The target is a YkgJ family cysteine cluster protein from Nitrospirota.

Target sequence: MTLLNLLNYELSWHDREKWDKAIHLLKIFLSAHHEEIAHVRDLARIIRFRIDEIDAFIQQNTSIVCPHCERVCCINRHGYYDYEDLIYIHTLGLKPPIYKEDLSDADPCQFLSEFGCTIQRAVRPFRCNWYFCNALLEHIEQGPAKPYRTFIRQLDEILELRKEMLDEFFRILKTNFLHSLSS

Starting nanobody, numbered sequentially along the chain: QVQLVESGGGLVQAGGSLRLSCAASGLFFQLYNMGWFRQAPGKEREFVAAILPSGRTNYADSVKGRFTISRDNSKNTQYLQMNSLKPEDTAVYYCAAGLLEDVDDPDYYDYWGQGTQVTVSS

Backbone model:
Amino acid sequence: MTLLNLLNYELSWHDREKWDKAIHLLKIFLSAHHEEIAHVRDLARIIRFRIDEIDAFIQQNTSIVCPHCERVCCINRHGYYDYEDLIYIHTLGLKPPIYKEDLSDADPCQFLSEFGCTIQRAVRPFRCNWYFCNALLEHIEQGPAKPYRTFIRQLDEILELRKEMLDEFFRILKTNFLHSLSS
Amino acid sequence: QVQLVESGGGLVQAGGSLRLSCAASGLFFQLYNMGWFRQAPGKEREFVAAILPSGRTNYADSVKGRFTISRDNSKNTQYLQMNSLKPEDTAVYYCAAGLLEDVDDPDYYDYWGQGTQVTVSS
């Protein structure tokens, strides 16, 4: 098991063995380098706080639109976790939900209930914080512009923090890989 | 960094057509109003067209029926199809991105391209 695998690992939501191996390798790395990744953790905690701040805007709009919509946009394909999501979630000491692998991409998301998403916002894929269907966009466009402008500025700040966190994580990972080559 | 890059400008005879493109990077493209503005020498920049995240469109009266704005969110690109061109359409055309206020007011657009020249000869 090598650090090179972590740098280049290809995730597959539909391949549980690859998915579990990626999570296993990531957890080992984060544990072994707990003190080195302190800044990565600090950035992840700030990102989590900022994601919690945008939740109210999202819930306000989805609570009005989504109960009356027959064209569900929360489908399994939109709920896929990527490697960057896993770095964030596991850096926080959190876990992604346990999922069923034999579901169709086009079916309603397995975590969607009659009362909305069953996953706390902190562990949702990042995409779930910014991807909106046309019905929701039309509703937002007819509402006041200032809350939406504030929301987008908050998303842009989160994206910059996320880039900084990931750049730091990969710098640490690459440095440790290079050191392992020299020994 | 946000970048907006226009293309497709040029010289065309009156009555002709051109299609402008604007490729965007560094922003959540599908969440922005995308717009086109133009500026002729010695004049103020004027609104041409806008397309909202939902796909709704707005046009200046001077271009209605001749110009069509569209967007392709999968390519982070917006387009302006310009038909039945007139010499008074001669200007530098600018791509812009903004958020949900007066779509015809340039002060509410946060990001701008460098512009592409459109020249319509008689």
């Amino acid at each position: 098991m090598t650090l090179l695998n972590l740098l280049n690992y290809e995730l597959s939501w539909h391949d549980r063995e690859k998915w579990d191996k990626a999570i296993h390798l990531l957890k080992i790395f984060l544990s072994a380098h707990h003190e080195e990744i302190a800044h990565v953790r600090d950035l992840a905690r700030i990102i989590r706080f900022r994601i919690d701040e945008i939740d109210a805007f999202i819930q306000q709009n989805t609570s009005i639109v989504c109960p009356h919509c027959e064209r569900v946009c929360c489908i399994n394909r939109h709920g896929y976790y990527d490697y960057e999501d896993l770095i964030y979630i596991h850096t926080l000491g959190l876990k992604p939900p346990i999922y069923k692998e034999d579901l169709s991409d086009a079916d309603p998301c397995q975590f969607l209930s009659e009362f909305g998403c069953t996953i706390q916002r902190a562990v949702r894929p990042f995409r779930c914080n910014w991807y909106f269907c046309n019905a929701l966009l039309e509703h937002i466009e007819q509402g006041p512009a200032k809350p939406y402008r504030t929301f987008i500025r908050q998303l842009d700040e989160i994206l910059e923090l996320r880039k900084e966190m990931l750049d730091e994580f990969f710098r640490i990972l690459k440095t440790n890989f290079l050191h392992s080559l020299s020994s | 960094q946000v970048q907006l890059v226009e293309s497709g400008g040029g010289l065309v005879q009156a009555g002709g057509s051109l299609r402008l493109s604007c490729a965007a990077s560094g922003l959540f493209f599908q969440l922005y109003n995308m717009g086109w503005f133009r500026q002729a020498p010695g004049k103020e920049r004027e609104f041409v067209a806008a397309i909202l995240p939902s796909g709704r469109t707005n046009y200046a009266d001077s271009v209605k029926g001749r110009f069509t704005i569209s967007r392709d969110n999968s390519k982070n690109t917006q387009y302006l199809q310009m038909n039945s061109l007139k010499p008074e359409d001669t200007a530098v055309y600018y791509c812009a991105a903004g958020l949900l206020e007066d779509v015809d007011d340039p002060d509410y657009y946060d990001y701008w391209g460098q512009g592409t020249q459109v020249t319509v000869s008689s």

All structures and binding outcomes here are computational predictions, and none has been measured.

Round 1 makes the edits L31F + L99E, and the variant scores below the starting design. Binder L31 in CDR1 and L99 in CDR3 both lie against target I152, with L31 also meeting F132 and L99 meeting R149. The variant cannot be placed reliably. Extra bulk at 31 or a charge beside the nonpolar I152 could be responsible.

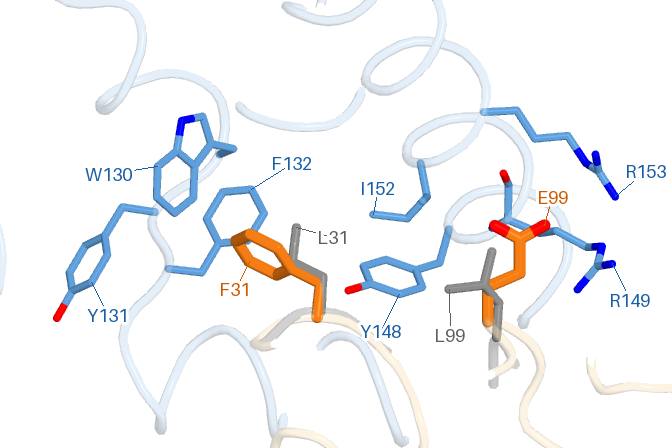
L31F + L99E laid onto the earlier pose near target F132, R149 and I152, with old side chains gray, new ones orange and target residues blue. Throughout, dashed lines are the polar contacts of just the one model drawn; the description keeps to bonds found in a majority of the models.

In round 2, L52K + P53Y in CDR2 scores level with the starting design. Lysine only grazes target E141, which leucine rested against, while tyrosine keeps proline's contact with L137 and adds E141 and Y148. Binder Q30 gains hydrogen bonds to the target backbone, but binder S54 loses its backbone hydrogen bond to E141. Gains and losses may cancel, and neither edit is kept.

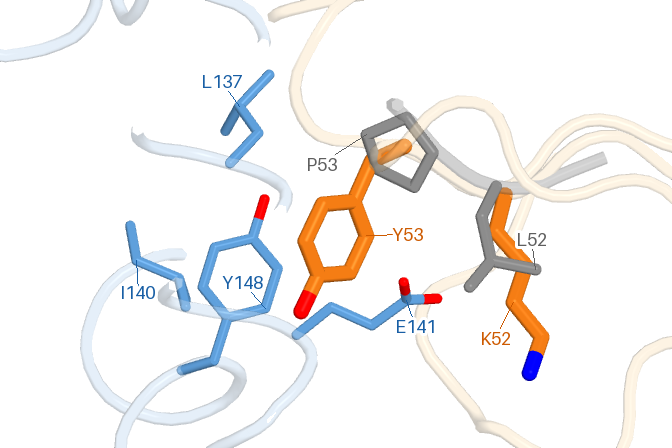
L52K + P53Y beside target L137, I140, E141 and Y148.

With S54E in round 3, the modelled interface deteriorates. This CDR2 serine sits against target E138 and hydrogen-bonds to E141 through both backbone and side chain. The variant has no dependable pose, plausibly because the site suits a very small residue and glutamate brings both bulk and a repelling charge.

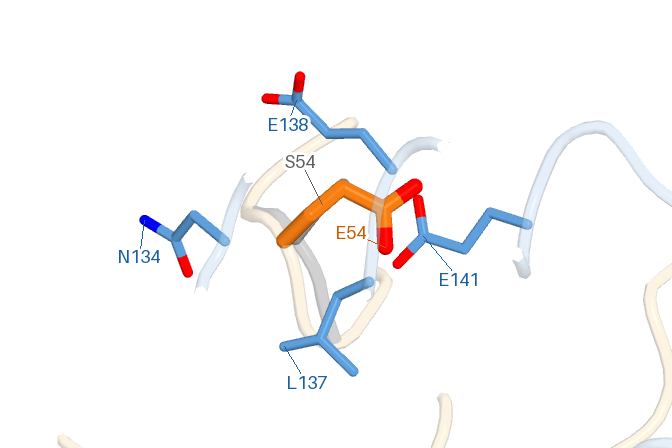
S54E laid onto the earlier pose near target E138 and E141.

Round 4 tries L100N in CDR3, which scores about the same as the starting design. Leucine lies against target E141 and Y148, whereas asparagine merely brushes R149. The contacts do not explain why this loss costs so little. Leucine stays.

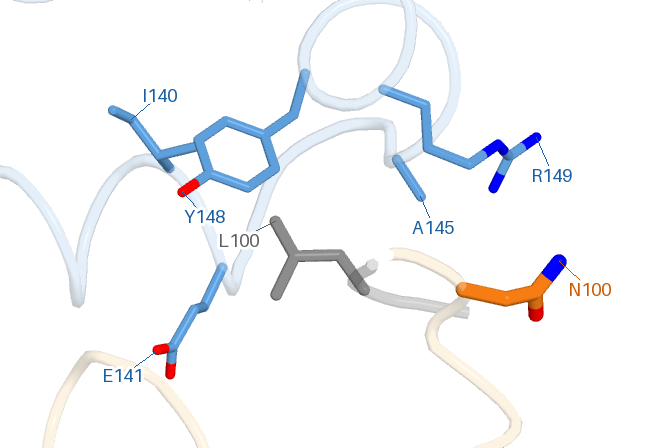
L100N with target E141, Y148 and R149.

S54T + R56H, in round 5, scores below the starting design. Both sites are in CDR2, where R56 lightly touches target E141 and Q142, and the variant's placement is uncertain. Threonine keeps a hydroxyl, but its methyl group may crowd the serine site. Replacing arginine also removes a positive charge near an acidic patch.

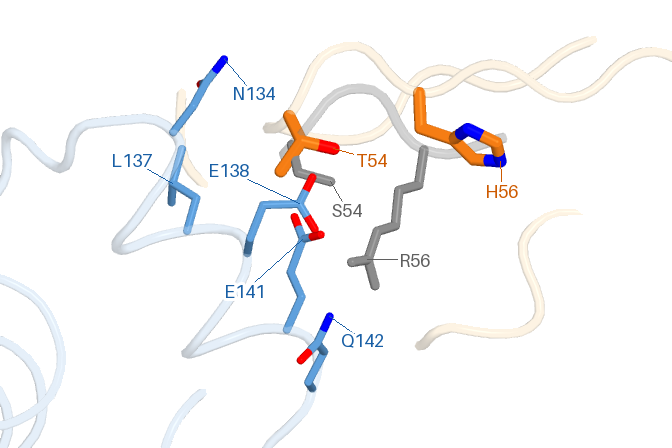
S54T + R56H near target E138, E141 and Q142.

The modelled interface deteriorates in round 6 with R56N + E101M. The binder gives up the arginine near target E141 and a CDR3 glutamate that rests against A145, and no reliable pose emerges. Either charge may help to align the loops, but the pair cannot show which.

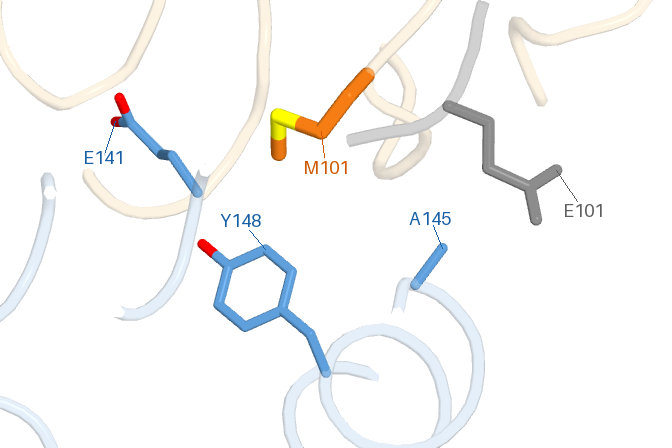
E101M near target E141, A145 and Y148.

Round 7 makes the single edit F28I in CDR1, and the modelled interface improves. Phenylalanine contacts target F126, W130, L155 and L159. Isoleucine gives up F126 and keeps the rest, while binder Q30 gains contact with target Y131. A smaller hydrophobic side chain may let the loop settle more comfortably on this patch. The variant becomes the running best.

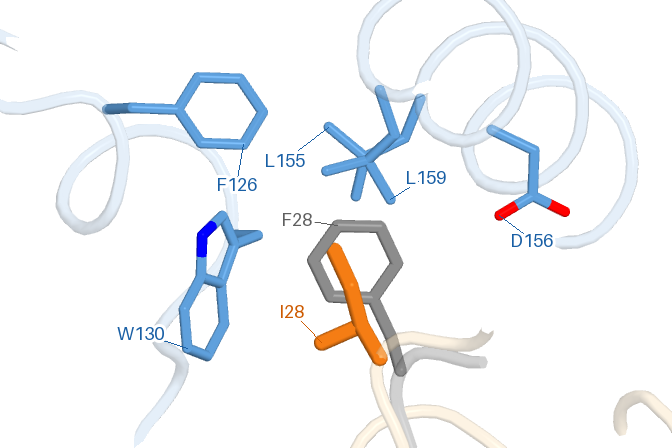
F28I among target F126, W130, L155 and L159.

In round 8, I28L scores on a par with the running best. Leucine meets the same target residues, W130, L155 and L159, suggesting that size and hydrophobicity matter more here than the position of the branch. I28 remains.

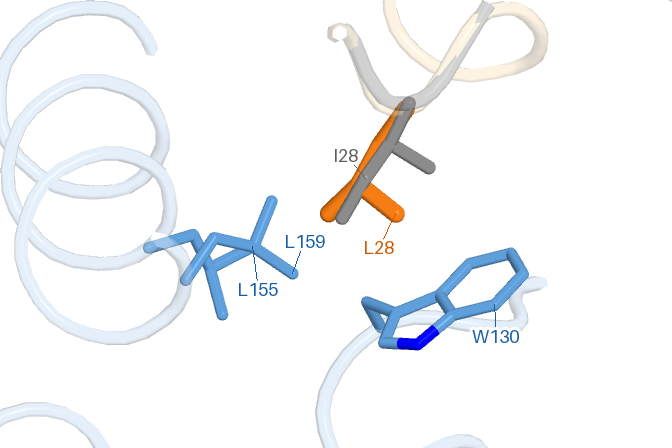
I28L against target W130, L155 and L159.

Round 9 combines P53M + D110Y and scores above the running best. Where proline meets only target L137, the flexible methionine also reaches I140, E141 and Y148. Nearby, binder L99 gains target Y148 and binder L100 gains I140. In CDR3, however, tyrosine at 110 hardly reaches target R149, replacing an aspartate that formed salt bridges with R149 and R153. Broader nonpolar packing may outweigh that loss, though neither edit is tested alone. Both are carried forward.

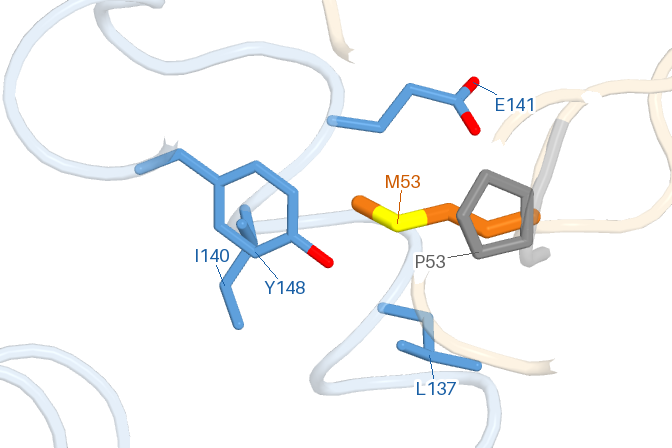
P53M with target L137, I140, E141 and Y148.

The modelled interface improves in round 10 with L52R + Y110D. Arginine lies against target E141 as leucine did, adding a complementary charge without forming a salt bridge of its own. The returning aspartate restores the salt bridge to target R149. Either could contribute, and both enter the running best. With position 110 back where it began, the net gain since round 7 belongs jointly to R52 and M53.

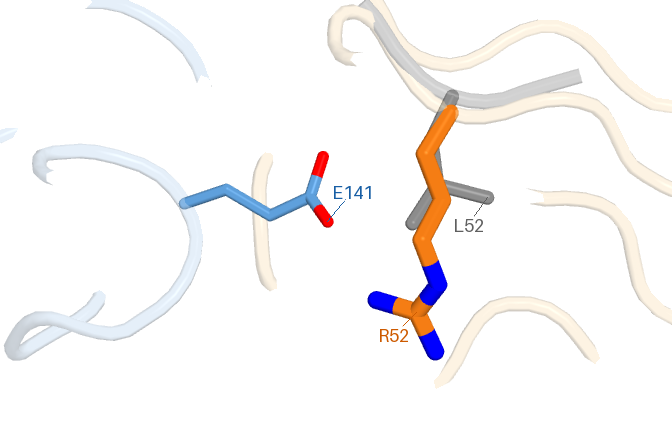
L52R beside target E141.

L100H, in round 11, scores far below the running best. Leucine now nestles among target I140, E141, A145 and Y148, while histidine only skims R149. The damage spreads: binder M53 loses target L137, S54 loses its backbone hydrogen bond to E141, and L99 loses Y148. Asparagine was tolerated in the starting design, so the cost may reflect histidine's rigid ring or the fuller packing that has since formed around this leucine.

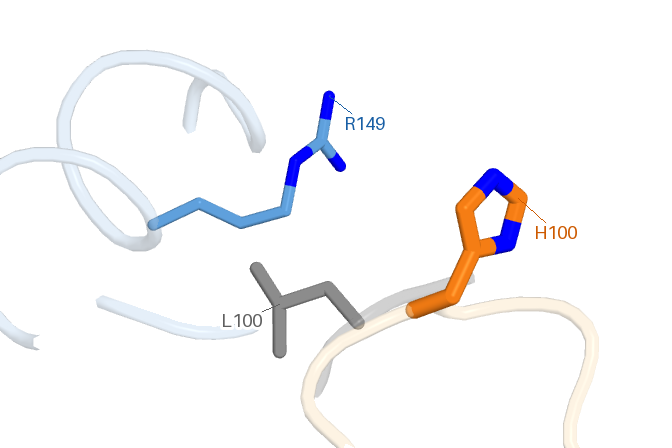
L100H near target R149, with the old binder laid onto the new pose.

Round 12 introduces Q30I + D104S, which scores above the running best. In CDR1, isoleucine keeps glutamine's contacts with target W130 and Y131 but gives up a hydrogen bond to the W130 backbone. A nonpolar side chain may suit these aromatic neighbours better. Position 104 in CDR3 has no steady target contact before or after, although an indirect effect on the loop or on overall charge remains possible. Both edits are kept.

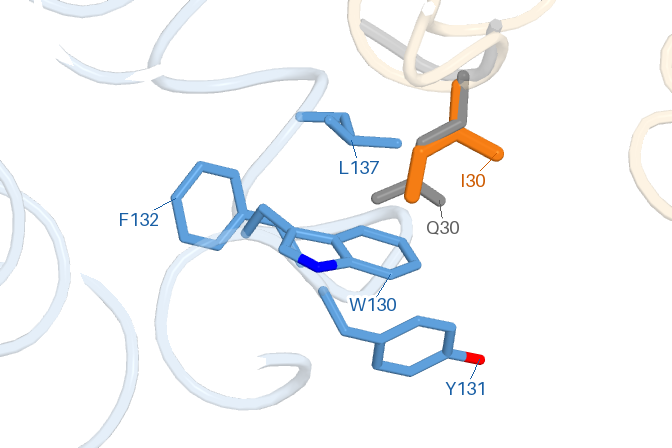
Q30I near target W130, Y131, F132 and L137.

In round 13, E101M alone makes the modelled interface deteriorate sharply. In the running best, the glutamate both touches target A145 and forms a salt bridge with R149, and methionine preserves only the A145 contact. Binder Y32 gains target I152, but S54 loses its backbone hydrogen bond to E141. The negative charge at 101 appears important, which also fits round 6. Glutamate stays.

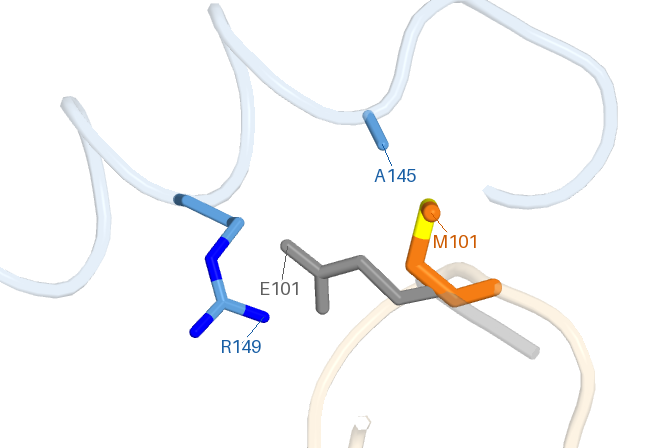
E101M beside target A145 and R149.

Round 14, L99D + Y111N in CDR3, scores far below the running best. L99 lies against target Y148, R149 and I152, while Y111 makes only glancing contact with D156. The variant finds no trustworthy pose. As in round 1, an acid at 99 may fit this largely nonpolar site poorly despite the nearby arginine, though each case includes a second edit.

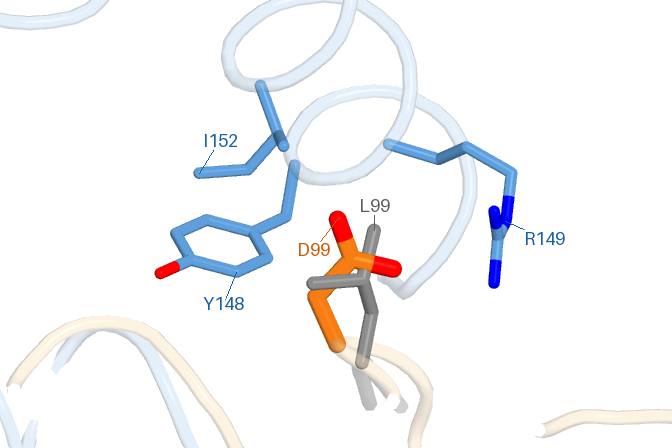
L99D laid onto the earlier pose near target Y148, R149 and I152.

N33K + Y108D in round 15 leaves the modelled interface about as good as before. In CDR1, N33 just brushes target E141 and lysine makes no steady contact. Position 108 in CDR3 stays at the fringe of target R149 with either side chain. Binder M53 gains a backbone hydrogen bond to E141, while binder R56 loses the salt bridge it makes to E141 in the running best. The new charges seem too peripheral to help and are not kept.

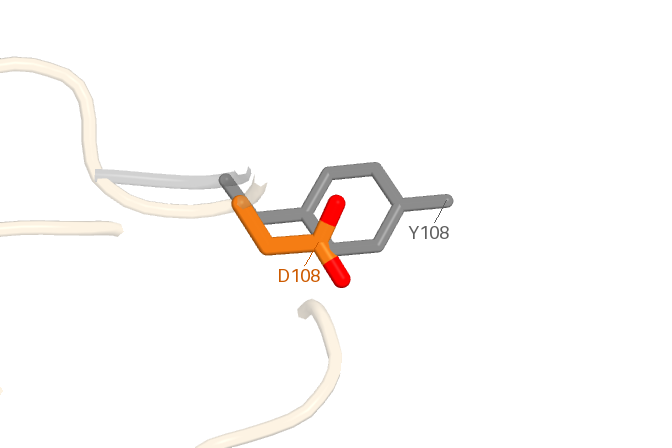
Y108D, with no target residue close enough to be drawn.

In round 16, N33L scores much the same as the running best. Leucine, like lysine, loses the faint contact with target E141, and binder M53 again gains a backbone hydrogen bond to that residue. Position 33 appears to contribute little directly, and asparagine remains.

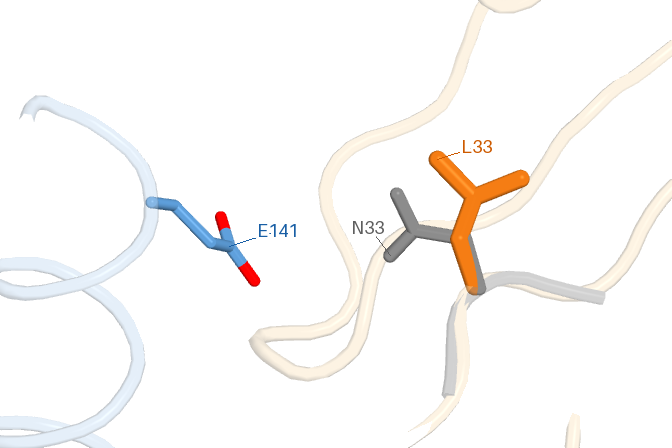
N33L near target E141.

With I28E + M53W in round 17, the modelled interface deteriorates greatly, and the binder cannot be positioned with confidence. Glutamate puts a charge where isoleucine met the hydrophobic target residues W130, L155 and L159. Tryptophan may be too large for methionine's place among target L137, I140, E141 and Y148, although tyrosine was accommodated there in round 2. Either edit could account for the decline.

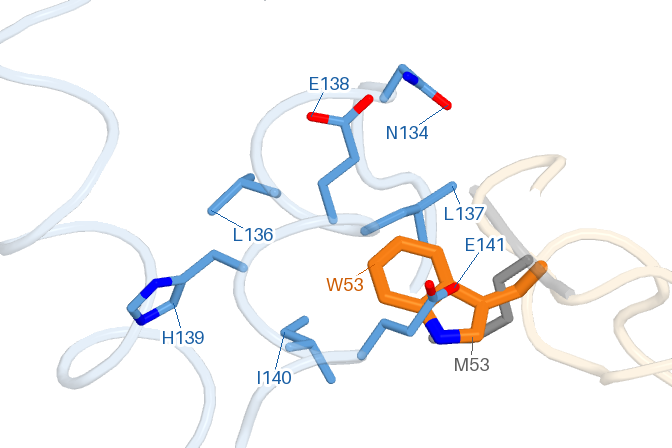
M53W laid onto the earlier pose near target L137, I140 and E141.

Round 18 tests I30F + L100Q, which scores far below the running best. Phenylalanine retains target W130 and Y131 and adds F132 and L137. Glutamine, however, withdraws from leucine's site to the edges of target A145 and R149, and binder E101 loses its salt bridge to R149. The resemblance to round 11 suggests trouble at position 100, but the phenylalanine cannot be judged separately.

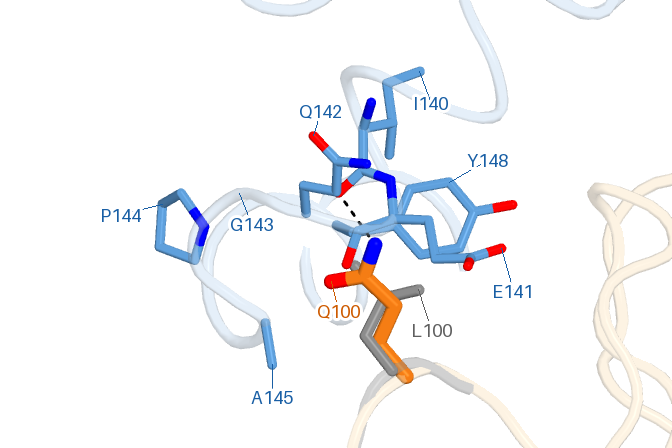
L100Q near target I140, E141, A145 and Y148.

The overall best is the design from round 12, carrying F28I + Q30I + L52R + P53M + D104S. It scores far above the starting design, and its interface is predicted with confidence.

Final sequence: QVQLVESGGGLVQAGGSLRLSCAASGLIFILYNMGWFRQAPGKEREFVAAIRMSGRTNYADSVKGRFTISRDNSKNTQYLQMNSLKPEDTAVYYCAAGLLEDVSDPDYYDYWGQGTQVTVSS

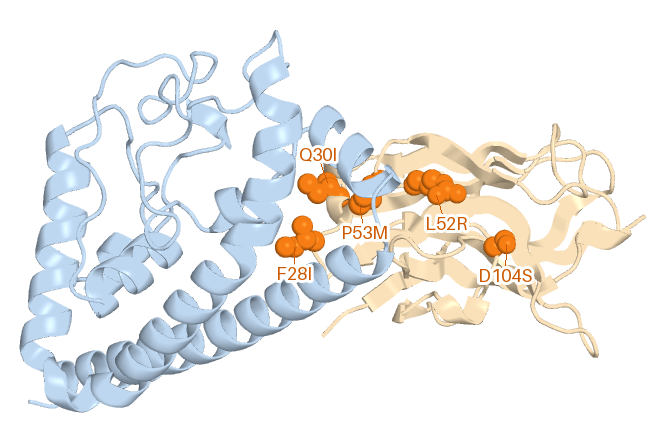
The final complex, with the target pale blue, the binder pale orange and side chains that differ from the start as orange spheres.

Against this target, the predictions favor medium-sized hydrophobic side chains over the nonpolar surface. In CDR1, that means isoleucine or leucine at 28 for target W130, L155 and L159, with I30 beside W130 and Y131, and L31 against F132 and I152. Binder M53, L99 and L100 gather around target Y148 and between them cover L137, I140, A145 and I152.

Around this core, the predictions favor complementary polar groups. The small S54 hydrogen-bonds to target E141, flanked by R52 and the salt-bridging R56, while binder E101 and D110 pair with target R149. They argue against enlarging S54, removing the charge at 101, or replacing L100 with a polar residue once its neighbours are well packed. Acids at 28 and 99 also look unfavorable, though they are tested only alongside other edits, and the changes tried at the peripheral positions 33 and 108 offer no predicted gain.